Mutations in an antibody Fv modelled against a phage tail protein

The target was a phage tail protein, or possibly one domain of it. Its site combined a lysine-rich helical surface with a neighbouring loop and strands.

Target sequence: MDIDQIIKTAVEPIVPVCVIDVYGGDATDFCVYTYTETPEDFGDDEPRAIRYTVRLHWCFPWKPGVTASPEVKAKKKQLKHALHAAGLTYPTVSSAGDDQWAELVFEAEYIDGDV

Starting Fv: VH: QVQLVQSGAEVKKPGSSVKVSCKASGGDLTRYITGWVRQAPGQGLEWVGSVLALNGKTNYARKFQGRVTITADKSSNIAYMELTSLRFEDTAVYYCARDKSFASPEYENLGNLVLDVWGQGTTVTVSS VL: QSALTQPPSASGSPGQSVTISCTGTYNDIGNDNDVSWYQQHAGKVPKLMIFEDDFRHSGVPDRFSGSKSGNTASLTVSGLQAEDEADYYCSSEDDSLDEYVFGGGTKLTVL

Predicted structure:
């Protein structure tokens, strides 16, 4: 199981620029994701599952009212549905941008029971 | 599959209090909003309030503000709703239900719910 | 008082389509807030059918569909079956109150 491939496969059809940890390129519409791993469901001192807590940051140019626009609302729903269809929990979304970048943060969890 | 199991039926006198419990099994309540919804006999659904166990944040319908306290115990995986100063019109079935969305620690919107898992309901009867 | 207005009843014959309306205000549905639909059979607990206006919850037959336009959301049940006889509730967030609100409910009768 490859959590990076799961996230990228879900996100790239919607937001093609999707990278781990940090984006240093020139795109104005991109996603950055991070995750933590928590080994779980131990037997014989070895985990039987890994919990991934995933944060996906969707960044796009700020302007007044942009987050309420129909295009952003539709794309937000597409990202939520795609992450859930990929096996993550249904995400919550929060706003974290500033006056230069709009940013929506999707938080979800993935349990890999195939370790 | 997450399941919500509520405490049993209660018969109460006007002016008293009731505390209903809602225990999750097969899943964790910590990162999900738990909502409380009631239904008086022959009436529709009415939201009472919500709690996010992760941070203890609550949101109460104005109608119940001052009479309701909603809590969650992360260690036991139980949510509670306490309603005080009971009146005859508080007679209803009280449901707990879990919101579909996995919440971040900074998530704040407890009024936007999608209730996908429901408890069996707790009948509270207020009579003299 | 329900912030969301539904017809108190609706009916149809087996195989027909029925649409149940849910009308709000600029504070809820009219502010493009998400609408959910719940089904409740007599004596049973509510069941989520549709969320985010038109997205079917897992296990819900595709003959149930949702839509939203302006201040009004609609639930359409096509190919009506006897087991669809139930009460149906819409819901949304009221932004002015910061509350979760339900419609008054619609009793759907299958003739």
């Amino acid at each position: 199981m490859d959590i990076d491939q799961i996230i990228k496969t879900a996100v790239e059809p919607i937001v093609p620029v999707c990278v781990i940890d940090v984006y240093g390129g020139d795109a104005t519409d991109f996603c950055v994701y991070t995750y933590t791993e928590t080994p779980e469901d131990f037997g014989d001192d070895e985990p039987r599952a890994i919990r991934y807590t995933v944060r996906l940051h969707w960044c796009f140019p700020w302007k007044p009212g942009v987050t309420a626009s129909p295009e952003v609302k539709a794309k937000k729903k597409q990202l939520k549905h795609a992450l859930h269809a990929a096996g993550l929990t249904y995400p919550t979304v929060s706003s974290a941008g500033d006056d230069q970048w709009a940013e929506l943060v999707f938080e979800a969890e993935y349990i890999d029971g195939d370790v | 599959q997450v399941q919500l199991v509520q405490s049993g039926a209660e018969v109460k006198k006007p002016g008293s209090s009731v505390k209903v419990s809602c225990k999750a099994s097969g899943g964790d309540l910590t990162r999900y909003i738990t909502g409380w919804v009631r239904q008086a006999p022959g009436q529709g659904l009415e939201w009472v309030g919500s709690v996010l166990a992760l941070n203890g944040k609550t949101n109460y319908a104005r109608k119940f503000q001052g009479r309701v306290t909603i809590t969650a115990d992360k260690s036991s995986n139980i949510a509670y709703m306490e309603l005080t100063s009971l009146r005859f019109e508080d007679t209803a079935v009280y449901y707990c239900a879990r919101d579909k969305s996995f919440a971040s620690p900074e998530y704040e919107n407890l009024g936007n719910l999608v209730l996908d898992v429901w408890g069996q309901g707790t009948t509270v009867t207020v009579s003299s | 008082q329900s912030a969301l207005t539904q017809p108190p009843s609706a009916s149809g014959s087996p195989g027909q389509s029925v649409t149940i309306s849910c009308t709000g205000t600029y504070n809820d549905i009219g502010n493009d807030n998400d609408v959910s639909w719940y089904q409740q059979h007599a004596g049973k607990v509510p069941k989520l059918m549709i969320f985010e206006d038109d997205f079917r919850h897992s296990g819900v037959p595709d003959r149930f569909s949702g839509s939203k336009s302006g201040n009004t959301a609609s639930l359409t049940v096509s190919g009506l079956q006897a087991e669809d006889e139930a009460d149906y509730y819409c819901s949304s967030e009221d932004d002015s109150l910061d509350e979760y609100v339900f419609g008054g409910g619609t009793k759907l009768t299958v003739l």

Numbering runs sequentially along each chain. Antibody residues are marked VH or VL, and unmarked residues belong to the target. All structures and binding outcomes were computed, and none was measured. Each mutant was compared with the template, the best design up to that point.

In the starting design, VH CDR3 lay against T89, Y90, T92 and the stretch from E107 to E109. Acidic VL residues formed salt bridges with the helical lysines K73, K77 and K80.

The first mutant changed VH N to S at position 55, K to L at 100, S to H at 101 and F to W at 102. VH N55 had no steady contact, VH K100 touched Y90, and VH S101 touched T92. VH F102 rested on T89, E107, A108 and E109, with backbone hydrogen bonds to Y90 and T92. The combination was predicted to boost binding and became the template. VH L100 and H101 both lay against Y90, and VH W102 occupied the phenylalanine's patch, although a salt bridge from VH R31 to E107 was lost. The larger indole may have covered that patch better, but no mutation was tested alone.

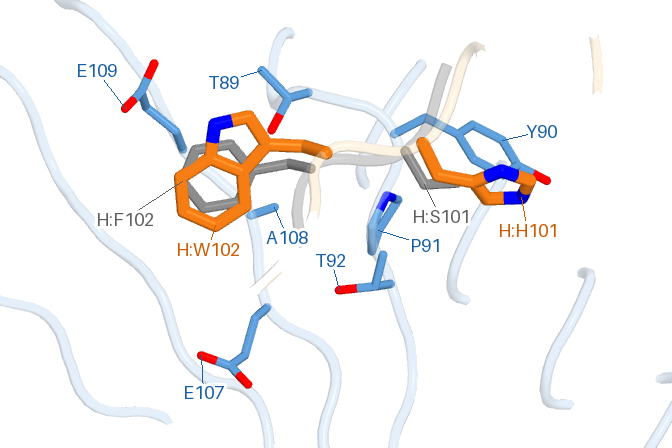
VH F to W at 102 and S to H at 101 near Y90, T92 and E107, with old side chains gray, new ones orange and target residues blue. Each close-up shows one of several predicted models, with close polar atoms joined by dashes; only those that persist from model to model count as bonds in the text.

Next came VH Y to A at positions 32 and 107, with VL F to G at 55. These rings had grazed T89, rested on T92 and leaned on H81, respectively. Predicted affinity decreased sharply, and no reliable complex emerged, perhaps because so much aromatic surface was removed.

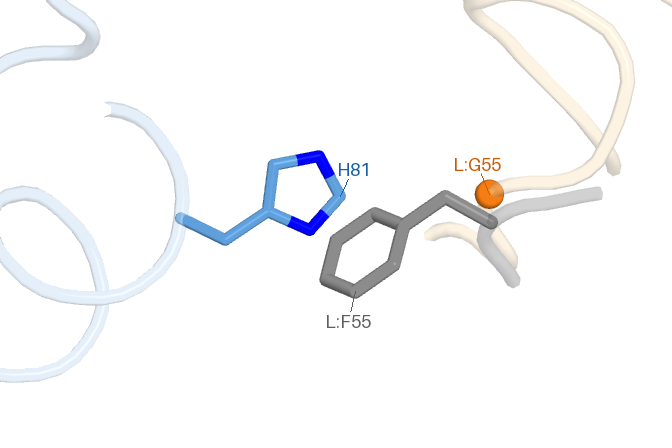
VL F to G at 55 beside H81.

Another mutant changed VH L to I at position 100, which touched Y90, W to F at 102, on the patch around A108, and A to P at 103, which grazed T92. It was predicted to bind far more weakly. VH I100 still met Y90, but VH F102 no longer rested on T89 or E107. The smaller ring or a loop constrained by proline could have been responsible.

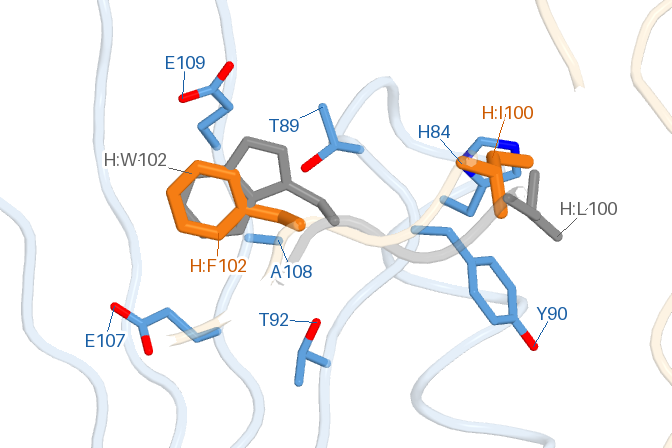
VH W to F at 102 and L to I at 100 near T89, Y90 and E107.

VH A to Y at position 103 and Y to M at 107, both beside T92, were combined with VL F to L at 55, beside H81. This set was predicted to be tolerated, with little change, and the template stayed. Both new VH residues lay against T92, while VL L55 met K77. Bulky, largely nonpolar replacements apparently sufficed here.

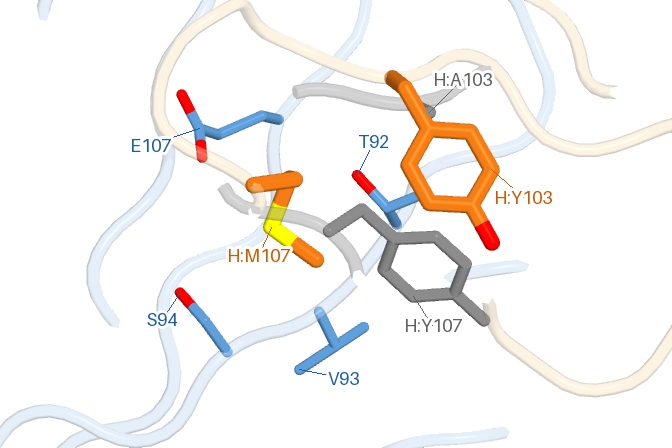
VH Y to M at 107 and A to Y at 103 near T92, V93 and S94.

VL F to L at position 55 then appeared with VH S to D at 104 and Y to S at 107. Besides the H81 contact, this altered a serine that grazed T92 and E107 and a ring resting on T92. The mutant was predicted to diminish binding greatly and had no dependable placement. Since the leucine had been tolerated earlier, the likelier causes were an acid near E107 or lost bulk over T92.

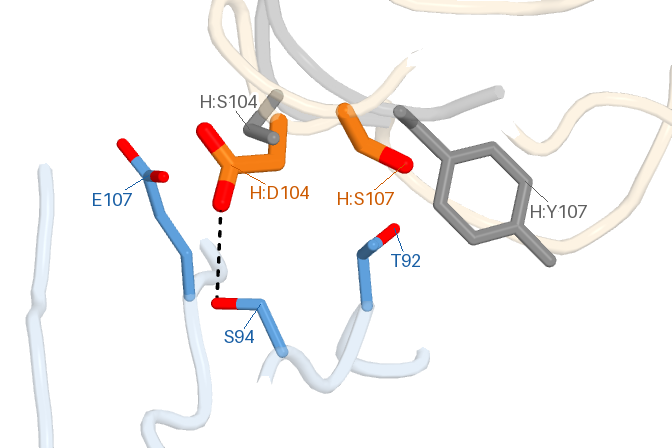
VH S to D at 104 and Y to S at 107 near T92 and E107.

VH L to M at position 100 and H to Y at 101 replaced residues touching Y90, while W to R at 102 replaced the indole by A108. Predicted affinity fell steeply, leaving no trustworthy structure. Despite the nearby glutamates, a flexible arginine may have been a poor substitute for a broad ring.

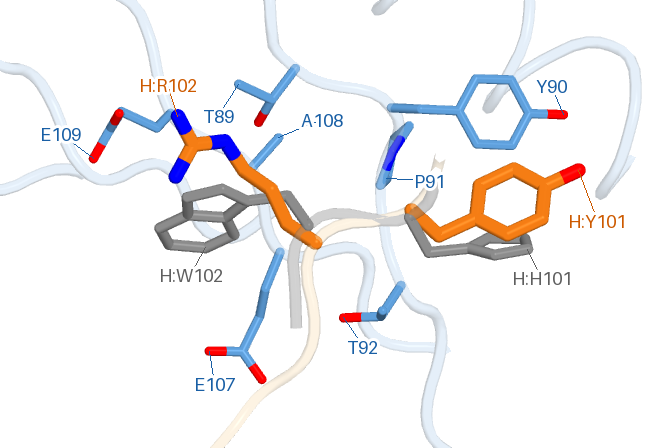
VH W to R at 102 and H to Y at 101 near Y90, E107 and E109, overlaid on the template's pose.

The following mutant carried VH A to P at position 103 and S to G at 104, both bordering T92, with VL D to R at 53 and F to W at 55. VL D53 had paired with K77, and VL F55 had touched H81. The set was predicted to be severely damaging, and its placement was uncertain. Arginine facing K77 plausibly turned attraction into repulsion.

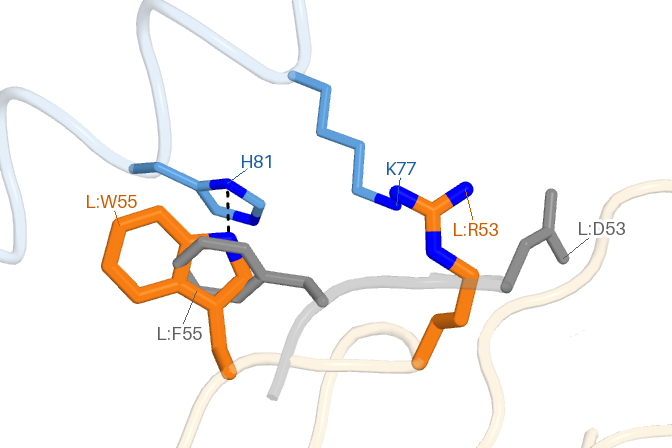
VL F to W at 55 and D to R at 53 near K77 and H81.

VH L to F at position 100, by Y90, and S to H at 104, by T92 and E107, accompanied VL E to Y at 52. That glutamate had formed a salt bridge with K80 and hydrogen bonds with H81 and Y90. Predicted affinity decreased greatly, with no settled arrangement. Tyrosine could not supply the charge, and the added rings may have crowded the interface.

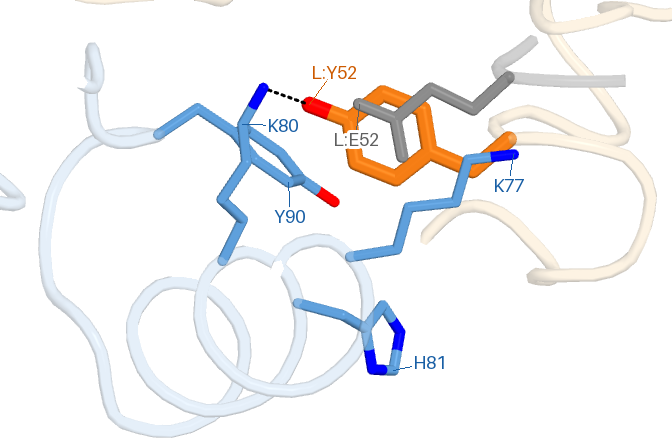
VL E to Y at 52 among K77, K80, H81 and Y90.

Another set changed VH R to N at position 31, E to N at 106 and N to D at 112. Only VH E106 had a steady neighbour on the target, the similarly charged E107. The mutant was predicted to bind more tightly and became the template. None of the new residues made steady contact, but VH S104 gained a hydrogen bond to E107, VH H101 reached T92, and VL E52 gained a backbone hydrogen bond with K77. Relief of charge repulsion was a plausible contributor.

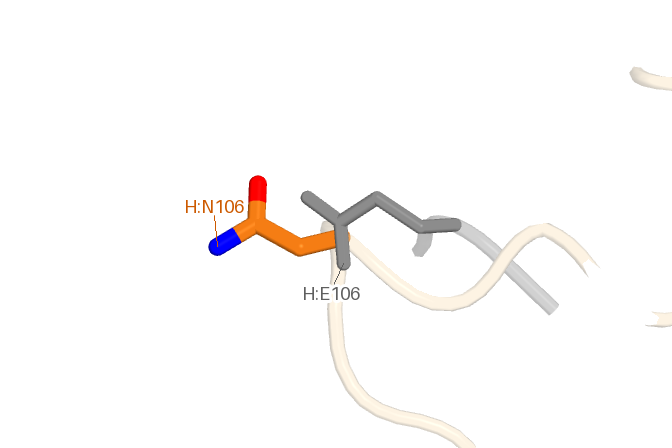
VH E to N at 106, with no target residue close enough to draw.

VH W to I at position 102 and S to Y at 104 were then joined with VL E to L at 52. The tryptophan by now also touched T53, the serine bonded to E107, and the glutamate paired with K80. These mutations were predicted to diminish binding severely, and no credible complex formed. Losing the indole and polar partners together probably removed too much support.

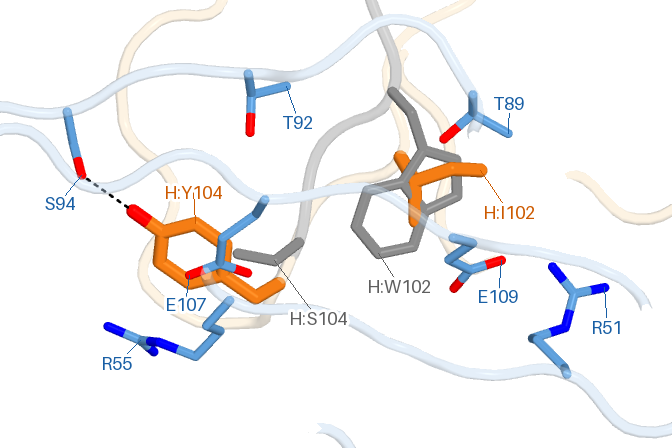
VH W to I at 102 and S to Y at 104 near T89, T92 and E107.

VH W to Y at position 102, on the patch by T89 and A108, came with VH N to D at 109 and VL D to S at 95, neither in steady contact. Predicted affinity dropped markedly. VH Y102 kept much of the patch but lost T89 and the backbone-to-backbone bond with T92, while VH Y32 gained a hydrogen bond to E109. Tyrosine may have filled the site less well.

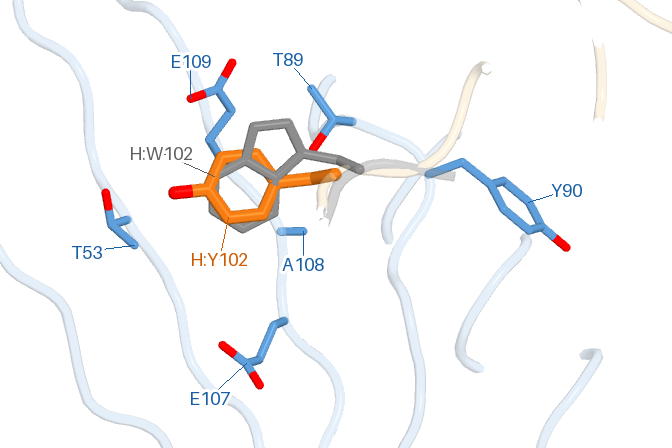
VH W to Y at 102 near T53, T89 and A108.

VL D to S at position 95 was also combined with VH H to S at 101 and G to A at 111. Only the histidine had steadily touched the target, at Y90 and T92. This mutant was predicted to be advantageous and became the template. The restored serine touched T92, and VH W102 now also hydrogen-bonded to E109. The contacts did not clearly explain the gain, though it suggested that the histidine was dispensable and that VL S95 had not driven the preceding loss.

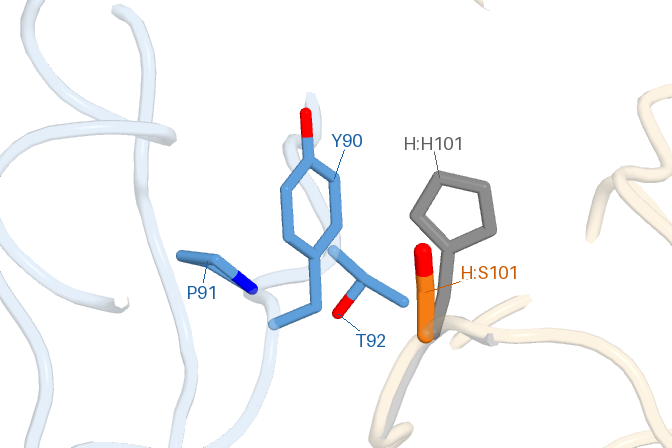
VH H to S at 101 near Y90, P91 and T92.

The next mutant changed VH L to A at position 100 and S to V at 104, with VL D to E at 32 and E to I at 52. The old residues had engaged Y90, E107, K73 and K80, respectively. It was predicted to bind much more weakly and lacked a reliable placement. Reduced cover over Y90 and the loss of polar side chains were likely factors.

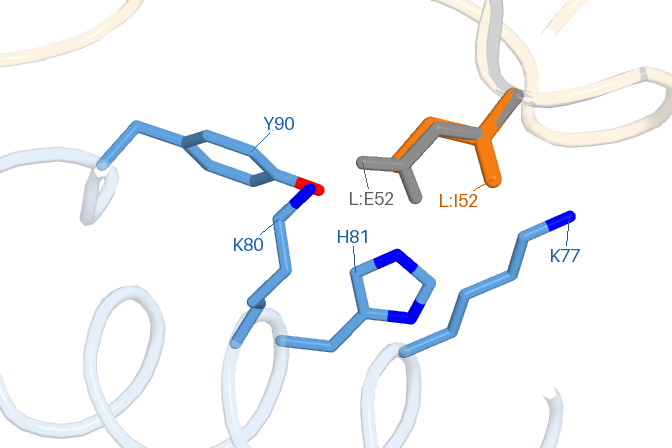
VL E to I at 52 near K77, K80, H81 and Y90, overlaid on the template's pose.

VH W to Y at position 102, which had bonded to E109, was tried with VH S to D at 104, which had bonded to E107, and VL N to D at 31, which lacked steady contact. Predicted affinity decreased substantially. VH Y102 lacked the T53 contact and the E109 hydrogen bond. VH D104 formed a salt bridge with R55 but sat against E107, where repulsion may have outweighed that gain.

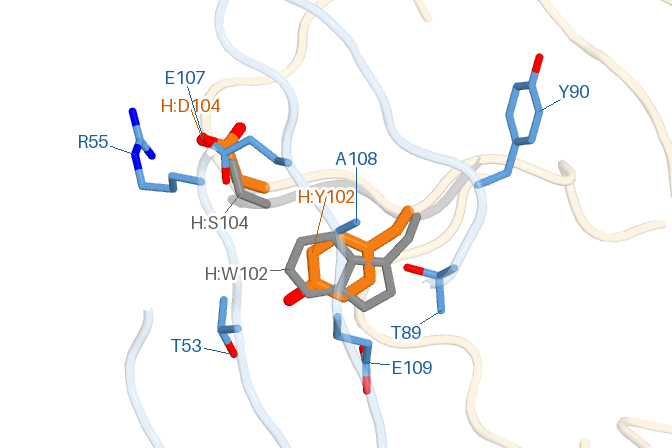
VH W to Y at 102 and S to D at 104 near R55, E107 and E109.

VH Y to G at position 32, S to G at 101 and W to Q at 102 accompanied VL E to P at 52. These residues had met T89, T92, the A108 patch and K80, respectively. The set was predicted to be highly damaging and gave no convincing structure, probably because central contacts were removed from both chains.

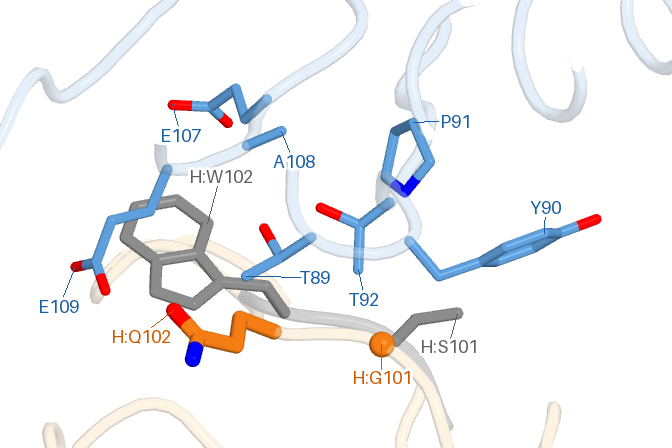
VH W to Q at 102 and S to G at 101 near Y90, T92 and E109, overlaid on the template's pose.

VH A to W at position 103, bordering T92, and S to G at 104, bonded to E107, were combined with VL D to G at 53 and F to V at 55, which had engaged K77 and H81. Predicted affinity fell heavily, and the placement was unresolved. The glycines could provide neither the hydroxyl nor the acid, which may explain the loss.

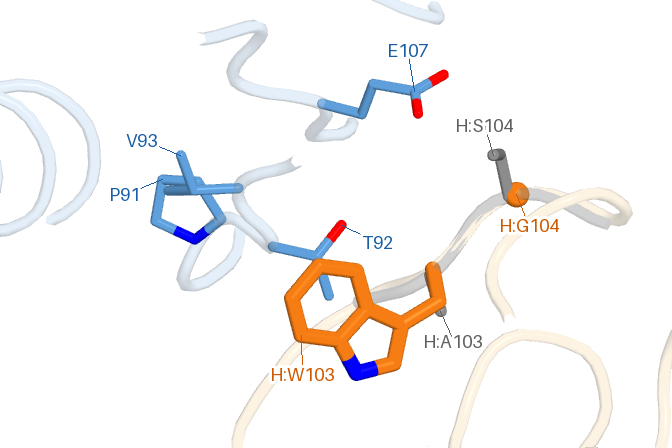
VH A to W at 103 and S to G at 104 near T92 and E107, overlaid on the template's pose.

VH Y to P at position 32, which grazed T89, and S to A at 101, which touched T92, came with VL F to K at 51, a framework position resting on Y90. The mutant was predicted to diminish binding greatly. The Fv adopted a different pose, with VH A101 just reaching V93 and S94 and the other new residues making no steady contact. Losing the ring against Y90 may have helped dislodge it.

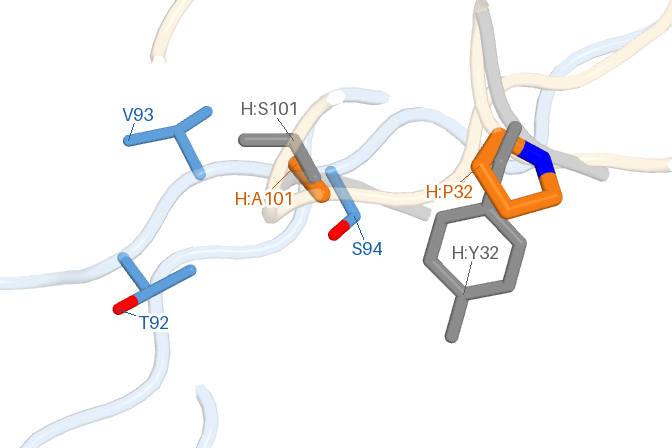
VH S to A at 101 and Y to P at 32 near T92, V93 and S94, with the template laid onto the new pose.

The best design overall was the template that restored VH S101. It differed from the start by VH N31, S55, L100, W102, N106, A111 and D112, and VL S95. It was predicted to bind far more tightly than the starting Fv, with a confidently modelled interface.

Final Fv: VH: QVQLVQSGAEVKKPGSSVKVSCKASGGDLTNYITGWVRQAPGQGLEWVGSVLALSGKTNYARKFQGRVTITADKSSNIAYMELTSLRFEDTAVYYCARDLSWASPNYENLADLVLDVWGQGTTVTVSS VL: QSALTQPPSASGSPGQSVTISCTGTYNDIGNDNDVSWYQQHAGKVPKLMIFEDDFRHSGVPDRFSGSKSGNTASLTVSGLQAEDEADYYCSSEDSSLDEYVFGGGTKLTVL

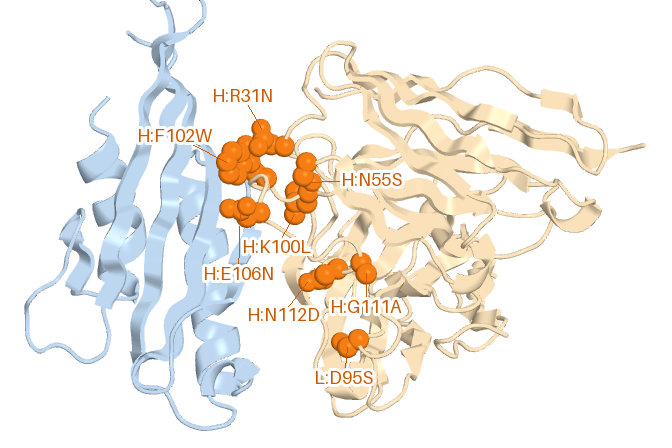
The final complex, with the target pale blue, the Fv pale orange and side chains that differ from the start as orange spheres.

Although mutations were always tested in groups, the predictions favored a consistent pattern. Tryptophan at VH 102 covered T53, T89 and E107 to E109, while its backbone paired with Y90 and T92. Nonpolar VH L100 and VL F51 lay against Y90, and a small hydroxyl side chain at VH 104 suited E107. Acids at VL 32, 52 and 53 matched K73, K80 and K77, respectively. VH 107 and VL 55 accepted different side chains of substantial nonpolar bulk. The predictions disfavored sets that replaced the tryptophan, stripped that bulk, removed or reversed the VL acids facing the helix, or placed an acid beside E107.